# Two Helices Against a Tryptophan Strand: Designing a Minibinder for an Actinomycete Acetyltransferase

A tryptophan in a β-strand is the most distinctive residue of this site, flanked by a proline and a glycine and bordered by charged side chains. The target is a putative ribosomal-protein-alanine acetyltransferase from Actinomycetes, possibly one domain of it. The binder is a 63-residue minibinder. Structures and outcomes alike were computed by a predictive model; nothing here was measured, and whether any design binds is unknown.

Target sequence: MSPTSIRLIEPSDGPALAGLRARDRHAYARWLPAQPAEFYTPQGQAAVIESLLASHDQGLAWPGVVVCEGAVIGQVGISSILRGPFQKGFLGYWVSSLHQGRGHTSRAVGLVLRIAEDELKLHRLEAHTQLENLASQAVLRKHGFSPWGIAHDHFYAEGAWRDEVFWERRLTGGPAT

Starting binder sequence: MTDIERFKLTINGQGLWYALQKVKAKGTPSPAFRRSFVLLARELAAREGLSLTREEVEAWADE

Structure prediction before any mutation:
Amino acid sequence: MSPTSIRLIEPSDGPALAGLRARDRHAYARWLPAQPAEFYTPQGQAAVIESLLASHDQGLAWPGVVVCEGAVIGQVGISSILRGPFQKGFLGYWVSSLHQGRGHTSRAVGLVLRIAEDELKLHRLEAHTQLENLASQAVLRKHGFSPWGIAHDHFYAEGAWRDEVFWERRLTGGPAT
Amino acid sequence: MTDIERFKLTINGQGLWYALQKVKAKGTPSPAFRRSFVLLARELAAREGLSLTREEVEAWADE
């Protein structure tokens, strides 16, 4: 089993992420919103990374990359962190098609759950998947997420609004007050 | 009423059914999708205190 690690995203990750995104552009179109052409360039990814790091600095996100043998192979992160009475965030992840089916996504999710619990002190993580995204659903189930709802026409992709399964996992972090 | 009949009346039961019809409109669902549908239905029903069998959900999916 190839080792998997995660770390915060860095501006220098732009070229690697642009290359991975460009390679998988067609394969991932059904799961992603439409992106401007710049998204698939190193400069565009650098701008995206700058925005993610700004959100991290504000306590609104923990944007990570998935690393295998020194190479960035995908992203894993927590976004839209809500404090106060919620203490929750949203889990998102992807791994390059070149590295899928090898347990990297599942290991990355396990690692970011520890970040969410130990560093971010979150009470809850949520995630959303299309009904047809069976691989993502399997990862969520493996990590103790449970479905709690179906949202109709929730996510716009490939020219249509898509239904999604809503997932949750409670964490051991304490209540804020 | 049976647990499957009760689940069909819940918001999640109706939502899952509606989403399934959209999938079926695109073609015959794969065996892997059908297994996942069974898991989803049973998991969502369990949150309502309802216990569904695999056979009940499979029959429902074929209606």

The tryptophan is the target's Trp148. In the starting model, the binder's second and third helices covered it and its surroundings. On helix 2, Asn12 hydrogen-bonded to the backbone of Trp148, Leu16 packed on Ile150, Tyr18 on His152, and Lys22 formed salt bridges with Asp153 and Asp163. On helix 3, Phe33 sat against Leu131, Glu132 and Leu134, Leu44 covered Pro147, Trp148 and Ile150, and Glu43 and Arg47 paired with Arg141 and Glu168. Each trial below altered the best design up to that point, called the parent sequence.

## K26H, L39D and E43L

The changes K26H, L39D and E43L, made together, ranked lower than the parent sequence, which was kept. Lys26 had formed a salt bridge with the target's Glu132, Leu39 had packed on Arg141, and Glu43 had both packed on and paired with Arg141. The model gave no reliable placement for the new side chains. Losing the charge pairing of Glu43 probably hurt, since leucine is uncharged, but the three effects cannot be separated.

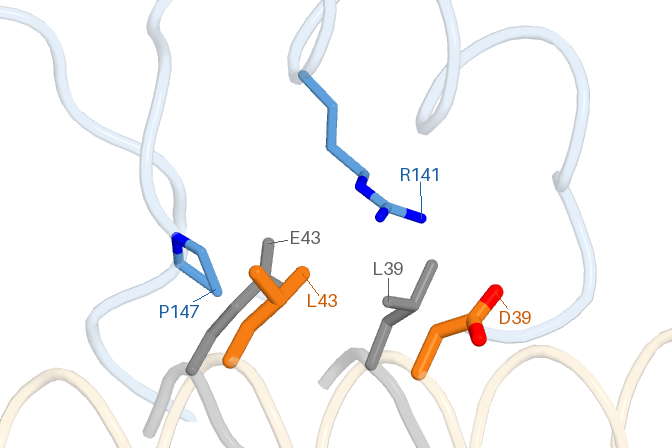
Close-up of E43L and L39D near the target's Arg141 and Pro147, with the old side chains in gray, the new ones in orange and the target residues in blue. Throughout, dashed lines are the polar contacts of just the one model drawn; some don't hold up in repeat predictions, and the text doesn't count them.

## L20R, K26E and L39F

With L20R, K26E and L39F together, the modelled interface deteriorated greatly, and the parent sequence stayed. Leu20 had only grazed the target's Leu131, while Lys26 paired with Glu132 and Leu39 lay on Arg141. No trustworthy new contacts were modelled. K26E set an acid facing Glu132, so repulsion is a likely contributor, though the trial does not isolate it.

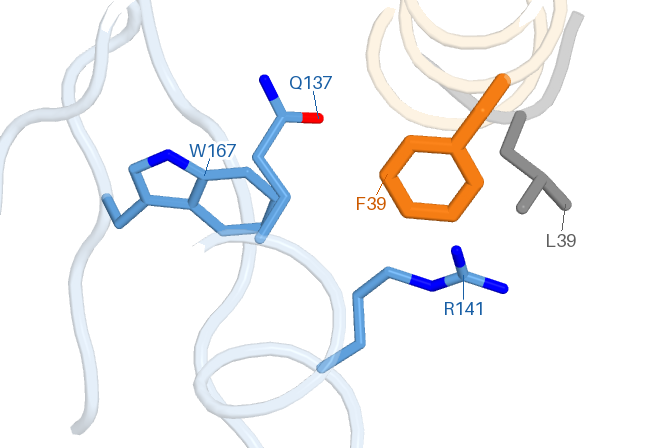
Close-up of L39F with the target's Gln137, Arg141 and Trp167.

## F33D

The single change F33D made a much poorer predicted binder, so the parent sequence was retained. Phe33, on helix 3, had packed against the target's Leu131, Glu132 and Leu134. The model could not place Asp33 with confidence. A small, charged side chain probably cannot replace an aromatic ring against two leucines, and it also brings negative charge near Glu132.

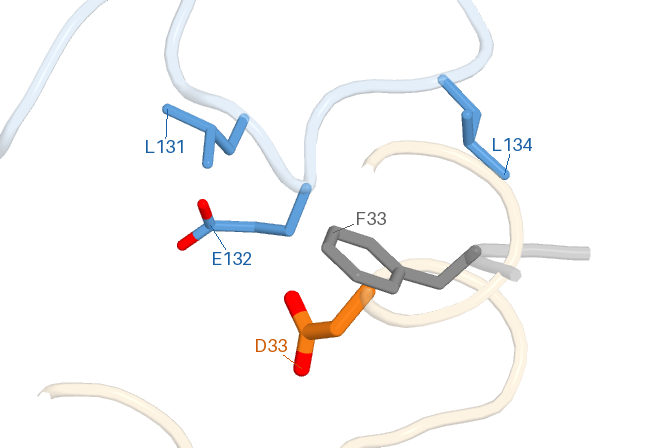
Close-up of F33D with the target's Leu131, Glu132 and Leu134.

## E43R

E43R, tried alone, underperformed the parent sequence in silico by a wide margin and was not carried forward. Glu43 had packed on the target's Arg141 and Pro147 and formed a salt bridge with Arg141. Arg43 had no dependable modelled position. The change swapped an attractive charge pair for two positive charges, which likely explains the large drop.

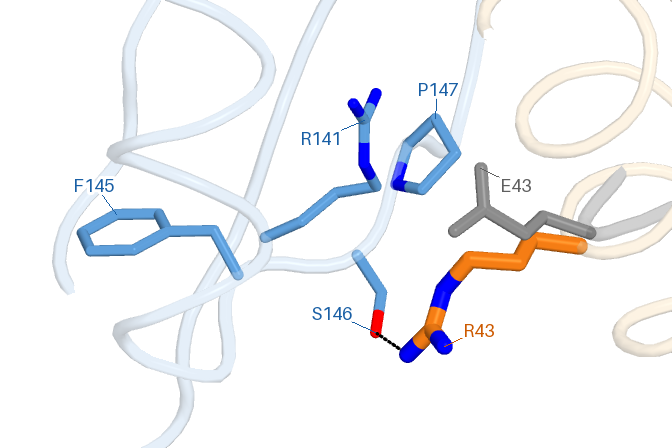
Close-up of E43R with the target's Arg141, Phe145, Ser146 and Pro147.

## K22D

The predicted effect of K22D was plainly negative, and the parent sequence remained in place. Lys22, on helix 2, had formed salt bridges with the target's Asp153 and Asp163 and packed on the latter. Asp22 was not placed confidently. A third acid beside two others would be expected to repel them.

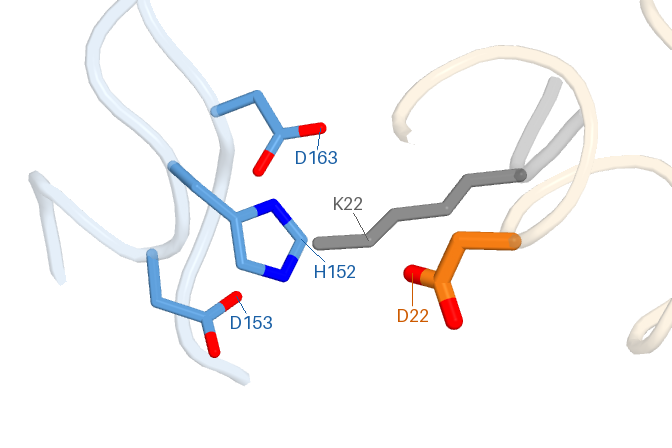
Close-up of K22D with the target's His152, Asp153 and Asp163.

## A19D, S36H and R47E

A19D, S36H and R47E were combined, and the result ranked far lower than the parent sequence, which was kept. Ala19 had packed on the target's Leu131 and Asp163, Ser36 had hydrogen-bonded to Gln137, and Arg47 had packed on Trp148 while pairing with Glu168. None of the replacements had a reliable pose. Two of them put acids near target acids, a probable source of repulsion, but the share of each change is unknown.

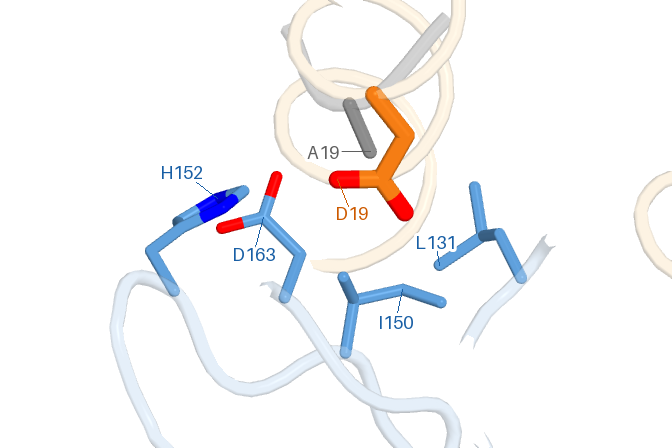
Close-up of A19D, with the variant laid onto the earlier design's pose, near the target's Leu131, Ile150, His152 and Asp163.

## S36I

S36I on its own was a far poorer predicted binder, and the parent sequence was unchanged. Ser36, on helix 3, had made a hydrogen bond to the target's Gln137. No confident contacts were modelled for Ile36. Isoleucine is bulkier and its side chain cannot hydrogen-bond, so both size and lost polarity may have counted.

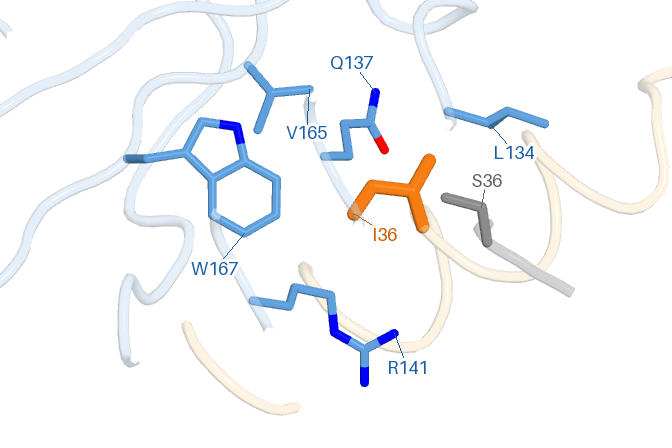
Close-up of S36I with the target's Leu134, Gln137, Arg141, Val165 and Trp167.

## V23A, F33Y and S36V

Joining V23A, F33Y and S36V caused the modelled interface to deteriorate sharply; the parent sequence stood. Val23 had packed on the target's Glu132, Phe33 on Leu131, Glu132 and Leu134, and Ser36 had hydrogen-bonded to Gln137. The model offered no firm replacement contacts. Valine cannot keep the serine's hydrogen bond, a plausible part of the loss, while the effects of the other two changes remain unresolved.

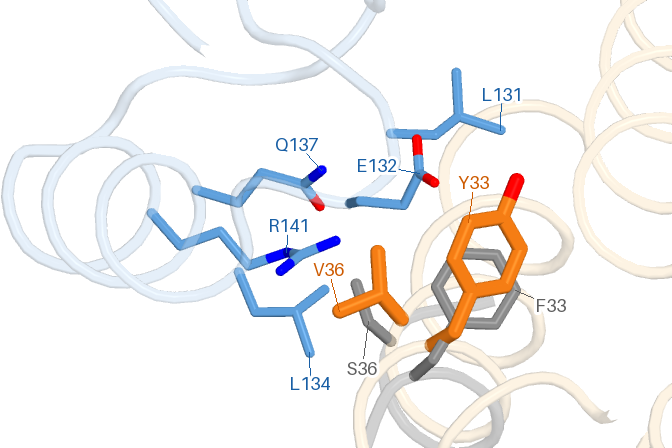
Close-up of F33Y and S36V, with the variant laid onto the earlier design's pose, near the target's Leu131, Glu132, Leu134, Gln137 and Arg141.

## S36K

The change S36K underperformed in silico by a large margin, leaving the parent sequence as it was. It replaced the small serine that had hydrogen-bonded to the target's Gln137. Lys36 is polar but could not be placed with confidence. Its length, and its positive charge in the neighborhood of Arg141, may both be unwelcome.

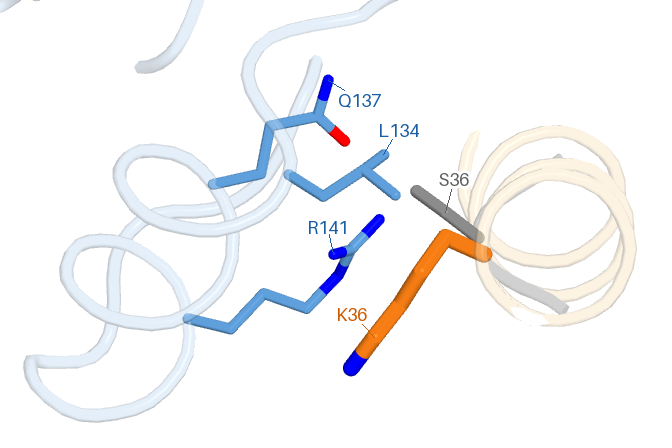
Close-up of S36K with the target's Leu134, Gln137 and Arg141.

## Y18R

Y18R ranked higher than the parent sequence and became the new parent. Tyr18, on helix 2, had only packed on the target's His152. Arg18 kept that packing, added a hydrogen bond to His152, and formed salt bridges with Asp153 and Asp163. The gain probably came from placing positive charge near two acids, where the neutral tyrosine had offered none.

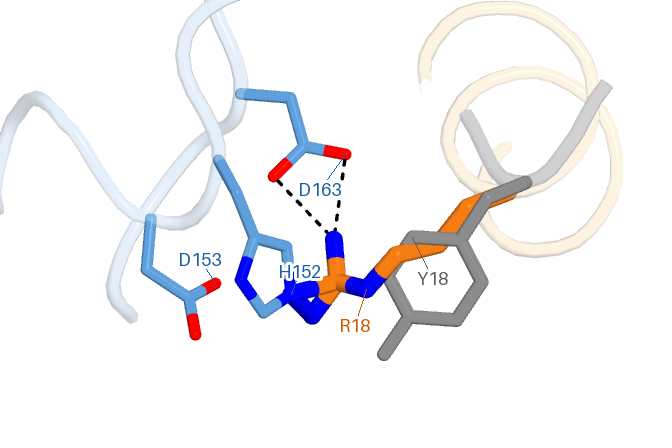
Close-up of Y18R with the target's His152, Asp153 and Asp163.

## G15R, K22R and V23I

G15R, K22R and V23I were added together to the Y18R design, and the combination outperformed it by a wide margin in silico, becoming the next parent sequence. Gly15 had scarcely met the target's Ile150. Arg15 packed on Ile150 and His152, its side chain hydrogen-bonded to the backbone of Ile150, and its own backbone hydrogen-bonded to His152. Arg22 kept the contacts of Lys22 with Asp153 and Asp163, and Ile23 reached Leu131 as well as Glu132. Leu40 lost its packing on Trp167. The added contacts at positions 15 and 23 offer a likely reason, but the trial does not divide the credit.

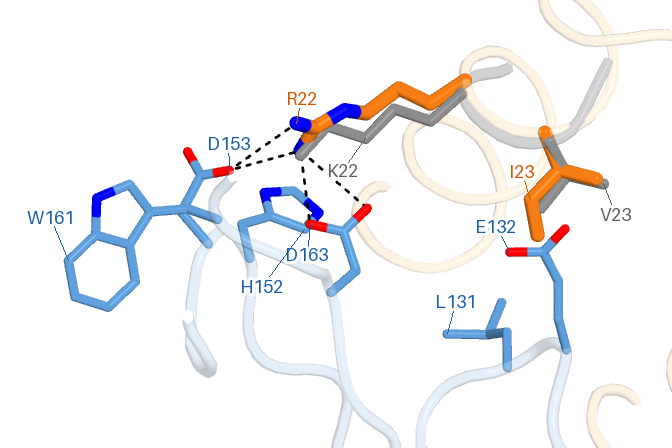
Close-up of K22R and V23I with the target's Leu131, Glu132, His152, Asp153, Trp161 and Asp163.

## I23E, L39M and R47L

I23E, L39M and R47L together gave a poorer predicted binder, so the parent sequence was kept. Glu23 lost the packing of Ile23 on the target's Leu131 and Glu132. Met39 still packed on Arg141, and Leu47 still covered Trp148 but gave up the salt bridge with Glu168. Elsewhere, Arg35 gained packing on Leu134, Ser36 a hydrogen bond to the backbone of Leu131, and Leu40 contact with Trp167, while Arg15 and Arg18 lost their hydrogen bonds to His152 and Ala19 its packing on Leu131. An acid at position 23, near Glu132, was probably unfavorable, though its share is unproven.

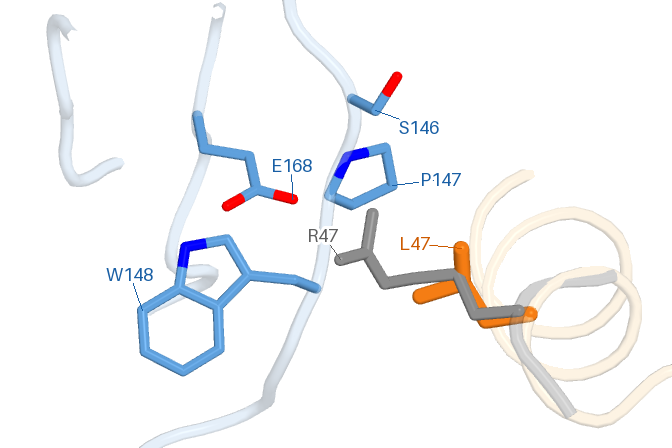
Close-up of R47L with the target's Ser146, Pro147, Trp148 and Glu168.

## K26Y, E43M and R47Y

The joint effect of K26Y, E43M and R47Y was predicted to be strongly negative, and the parent sequence held. The original residues had paired with the target's Glu132, Arg141 and Glu168 respectively. The model gave the new side chains no secure placement. Each change removed a charged partner, which may explain the fall, but not which loss mattered most.

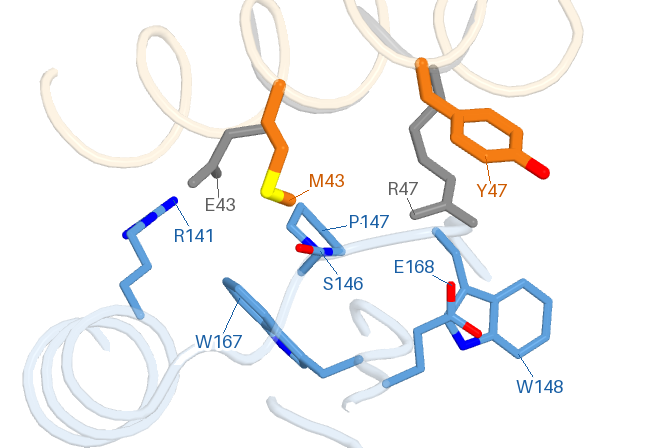
Close-up of R47Y and E43M, with the variant laid onto the earlier design's pose, near the target's Arg141, Ser146, Pro147, Trp148, Trp167 and Glu168.

## R6E

R6E left the ranking about level with the parent sequence, and it was not adopted. Position 6, on helix 1, had no steady contact with the target either before or after. That distance from the interface probably explains why even a charge reversal made little difference.

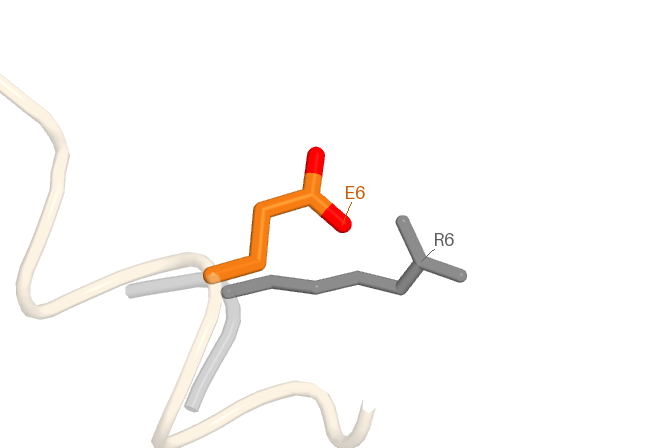
Close-up of R6E, with no target residue close enough to be drawn.

## S36W

S36W ranked lower than the parent sequence, which therefore remained. Here the new contacts were modelled: Trp36 packed on the target's Leu134, Ala138 and Arg141, but the hydrogen bond from Ser36 to Gln137 was gone. The broader packing apparently did not make up for the lost polar contact and the extra bulk.

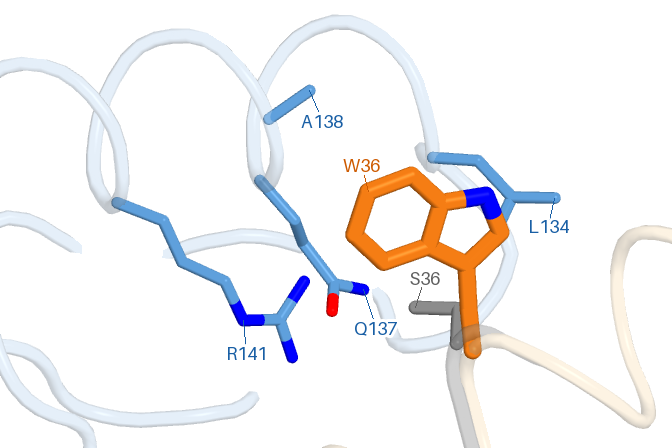
Close-up of S36W with the target's Leu134, Gln137, Ala138 and Arg141.

## R15V, K26H and F33M

R15V, K26H and F33M, introduced together, underperformed the parent sequence heavily in silico and were set aside. Val15 kept packing on the target's Ile150 but lost the hydrogen bonds and the contact with His152. His26 made no steady contact in place of the salt bridge with Glu132, and Met33 no longer reached Leu131. Ala19 also lost Leu131 and Arg22 its packing on Asp163, while Leu40 gained Trp167. The loss of polar contacts at positions 15 and 26 likely contributed, in unknown proportion.

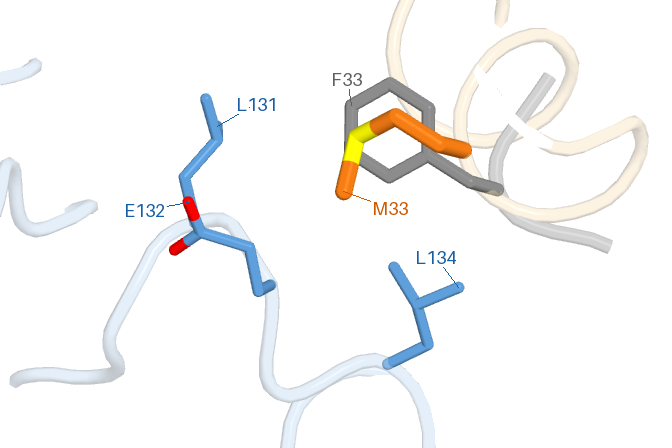
Close-up of F33M with the target's Leu131, Glu132 and Leu134.

## L9A

L9A produced no clear predicted change, and the parent sequence was retained. Leu9, on helix 1, had no steady contact with the target, and neither did Ala9. The contacts therefore show nothing that would favor either residue.

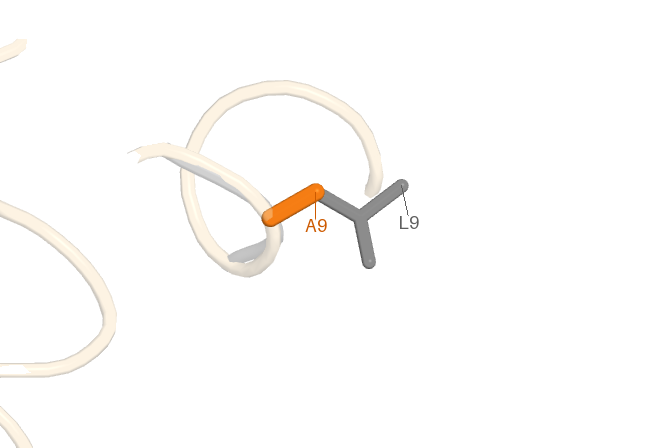
Close-up of L9A, with no target residue close enough to be drawn.

## N12D, R15Y and E43R

N12D, R15Y and E43R in combination made a far poorer predicted binder, and the parent sequence was kept. Asn12 had hydrogen-bonded to the backbone of the target's Trp148, Arg15 had bonded to Ile150 and His152, and Glu43 had paired with Arg141. No new contact was modelled with confidence. Arg43 again faced Arg141 with like charge, a probable contributor given the earlier single change, but the other two effects remain unknown.

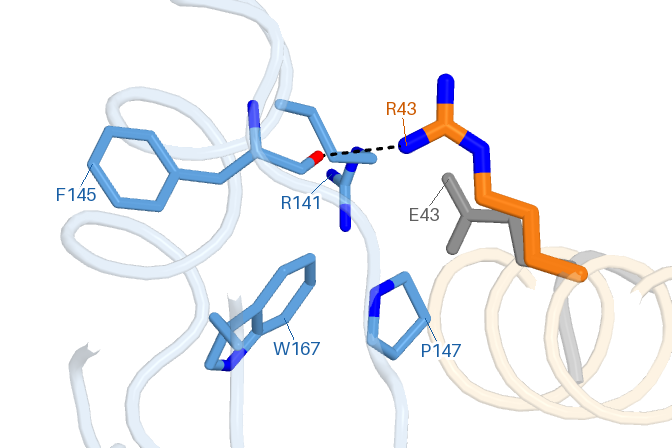
Close-up of E43R with the target's Arg141, Phe145, Pro147 and Trp167.

## The best design and what the target wants

The overall best design carried Y18R, G15R, K22R and V23I, and it ranked far higher than the start, with a confidently modelled interface.

Final binder sequence: MTDIERFKLTINGQRLWRALQRIKAKGTPSPAFRRSFVLLARELAAREGLSLTREEVEAWADE

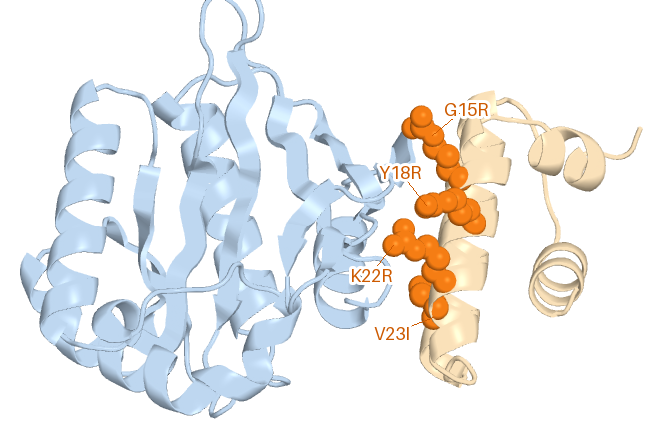
The whole final complex, with the target in pale blue, the binder in pale orange, and the side chains that differ from the start shown as orange spheres.

The predictions favor a binder that matches the target's charges and keeps nonpolar packing between them. On helix 2, positive side chains at 18 and 22 suit Asp153 and Asp163; Y18R helped alone, and K22D hurt alone. Arginine at 15 and isoleucine at 23 arrived in the same successful combination, so their separate value is unproven. Lysine at 26 pairs with Glu132, but its replacements were tested only alongside other changes.

On helix 3, position 33 favors a large nonpolar side chain: aspartate failed alone, while tyrosine and methionine were tested only in losing combinations. Position 36 favors small, polar serine, as every larger replacement ranked lower, including isoleucine, lysine and tryptophan on their own. Position 43 favors glutamate opposite Arg141, and arginine there should be avoided. Arginine at 47 suits Trp148 and Glu168, though no single change tested it. Leu16, Leu40 and Leu44 supply packing around Pro147, Trp148 and Ile150 that these trials never altered directly.

The clearest things to avoid are acids facing Asp153 and Asp163, positive charge facing Arg141, and bulk at position 36. Changes at positions 6 and 9, away from the interface, offered little predicted benefit.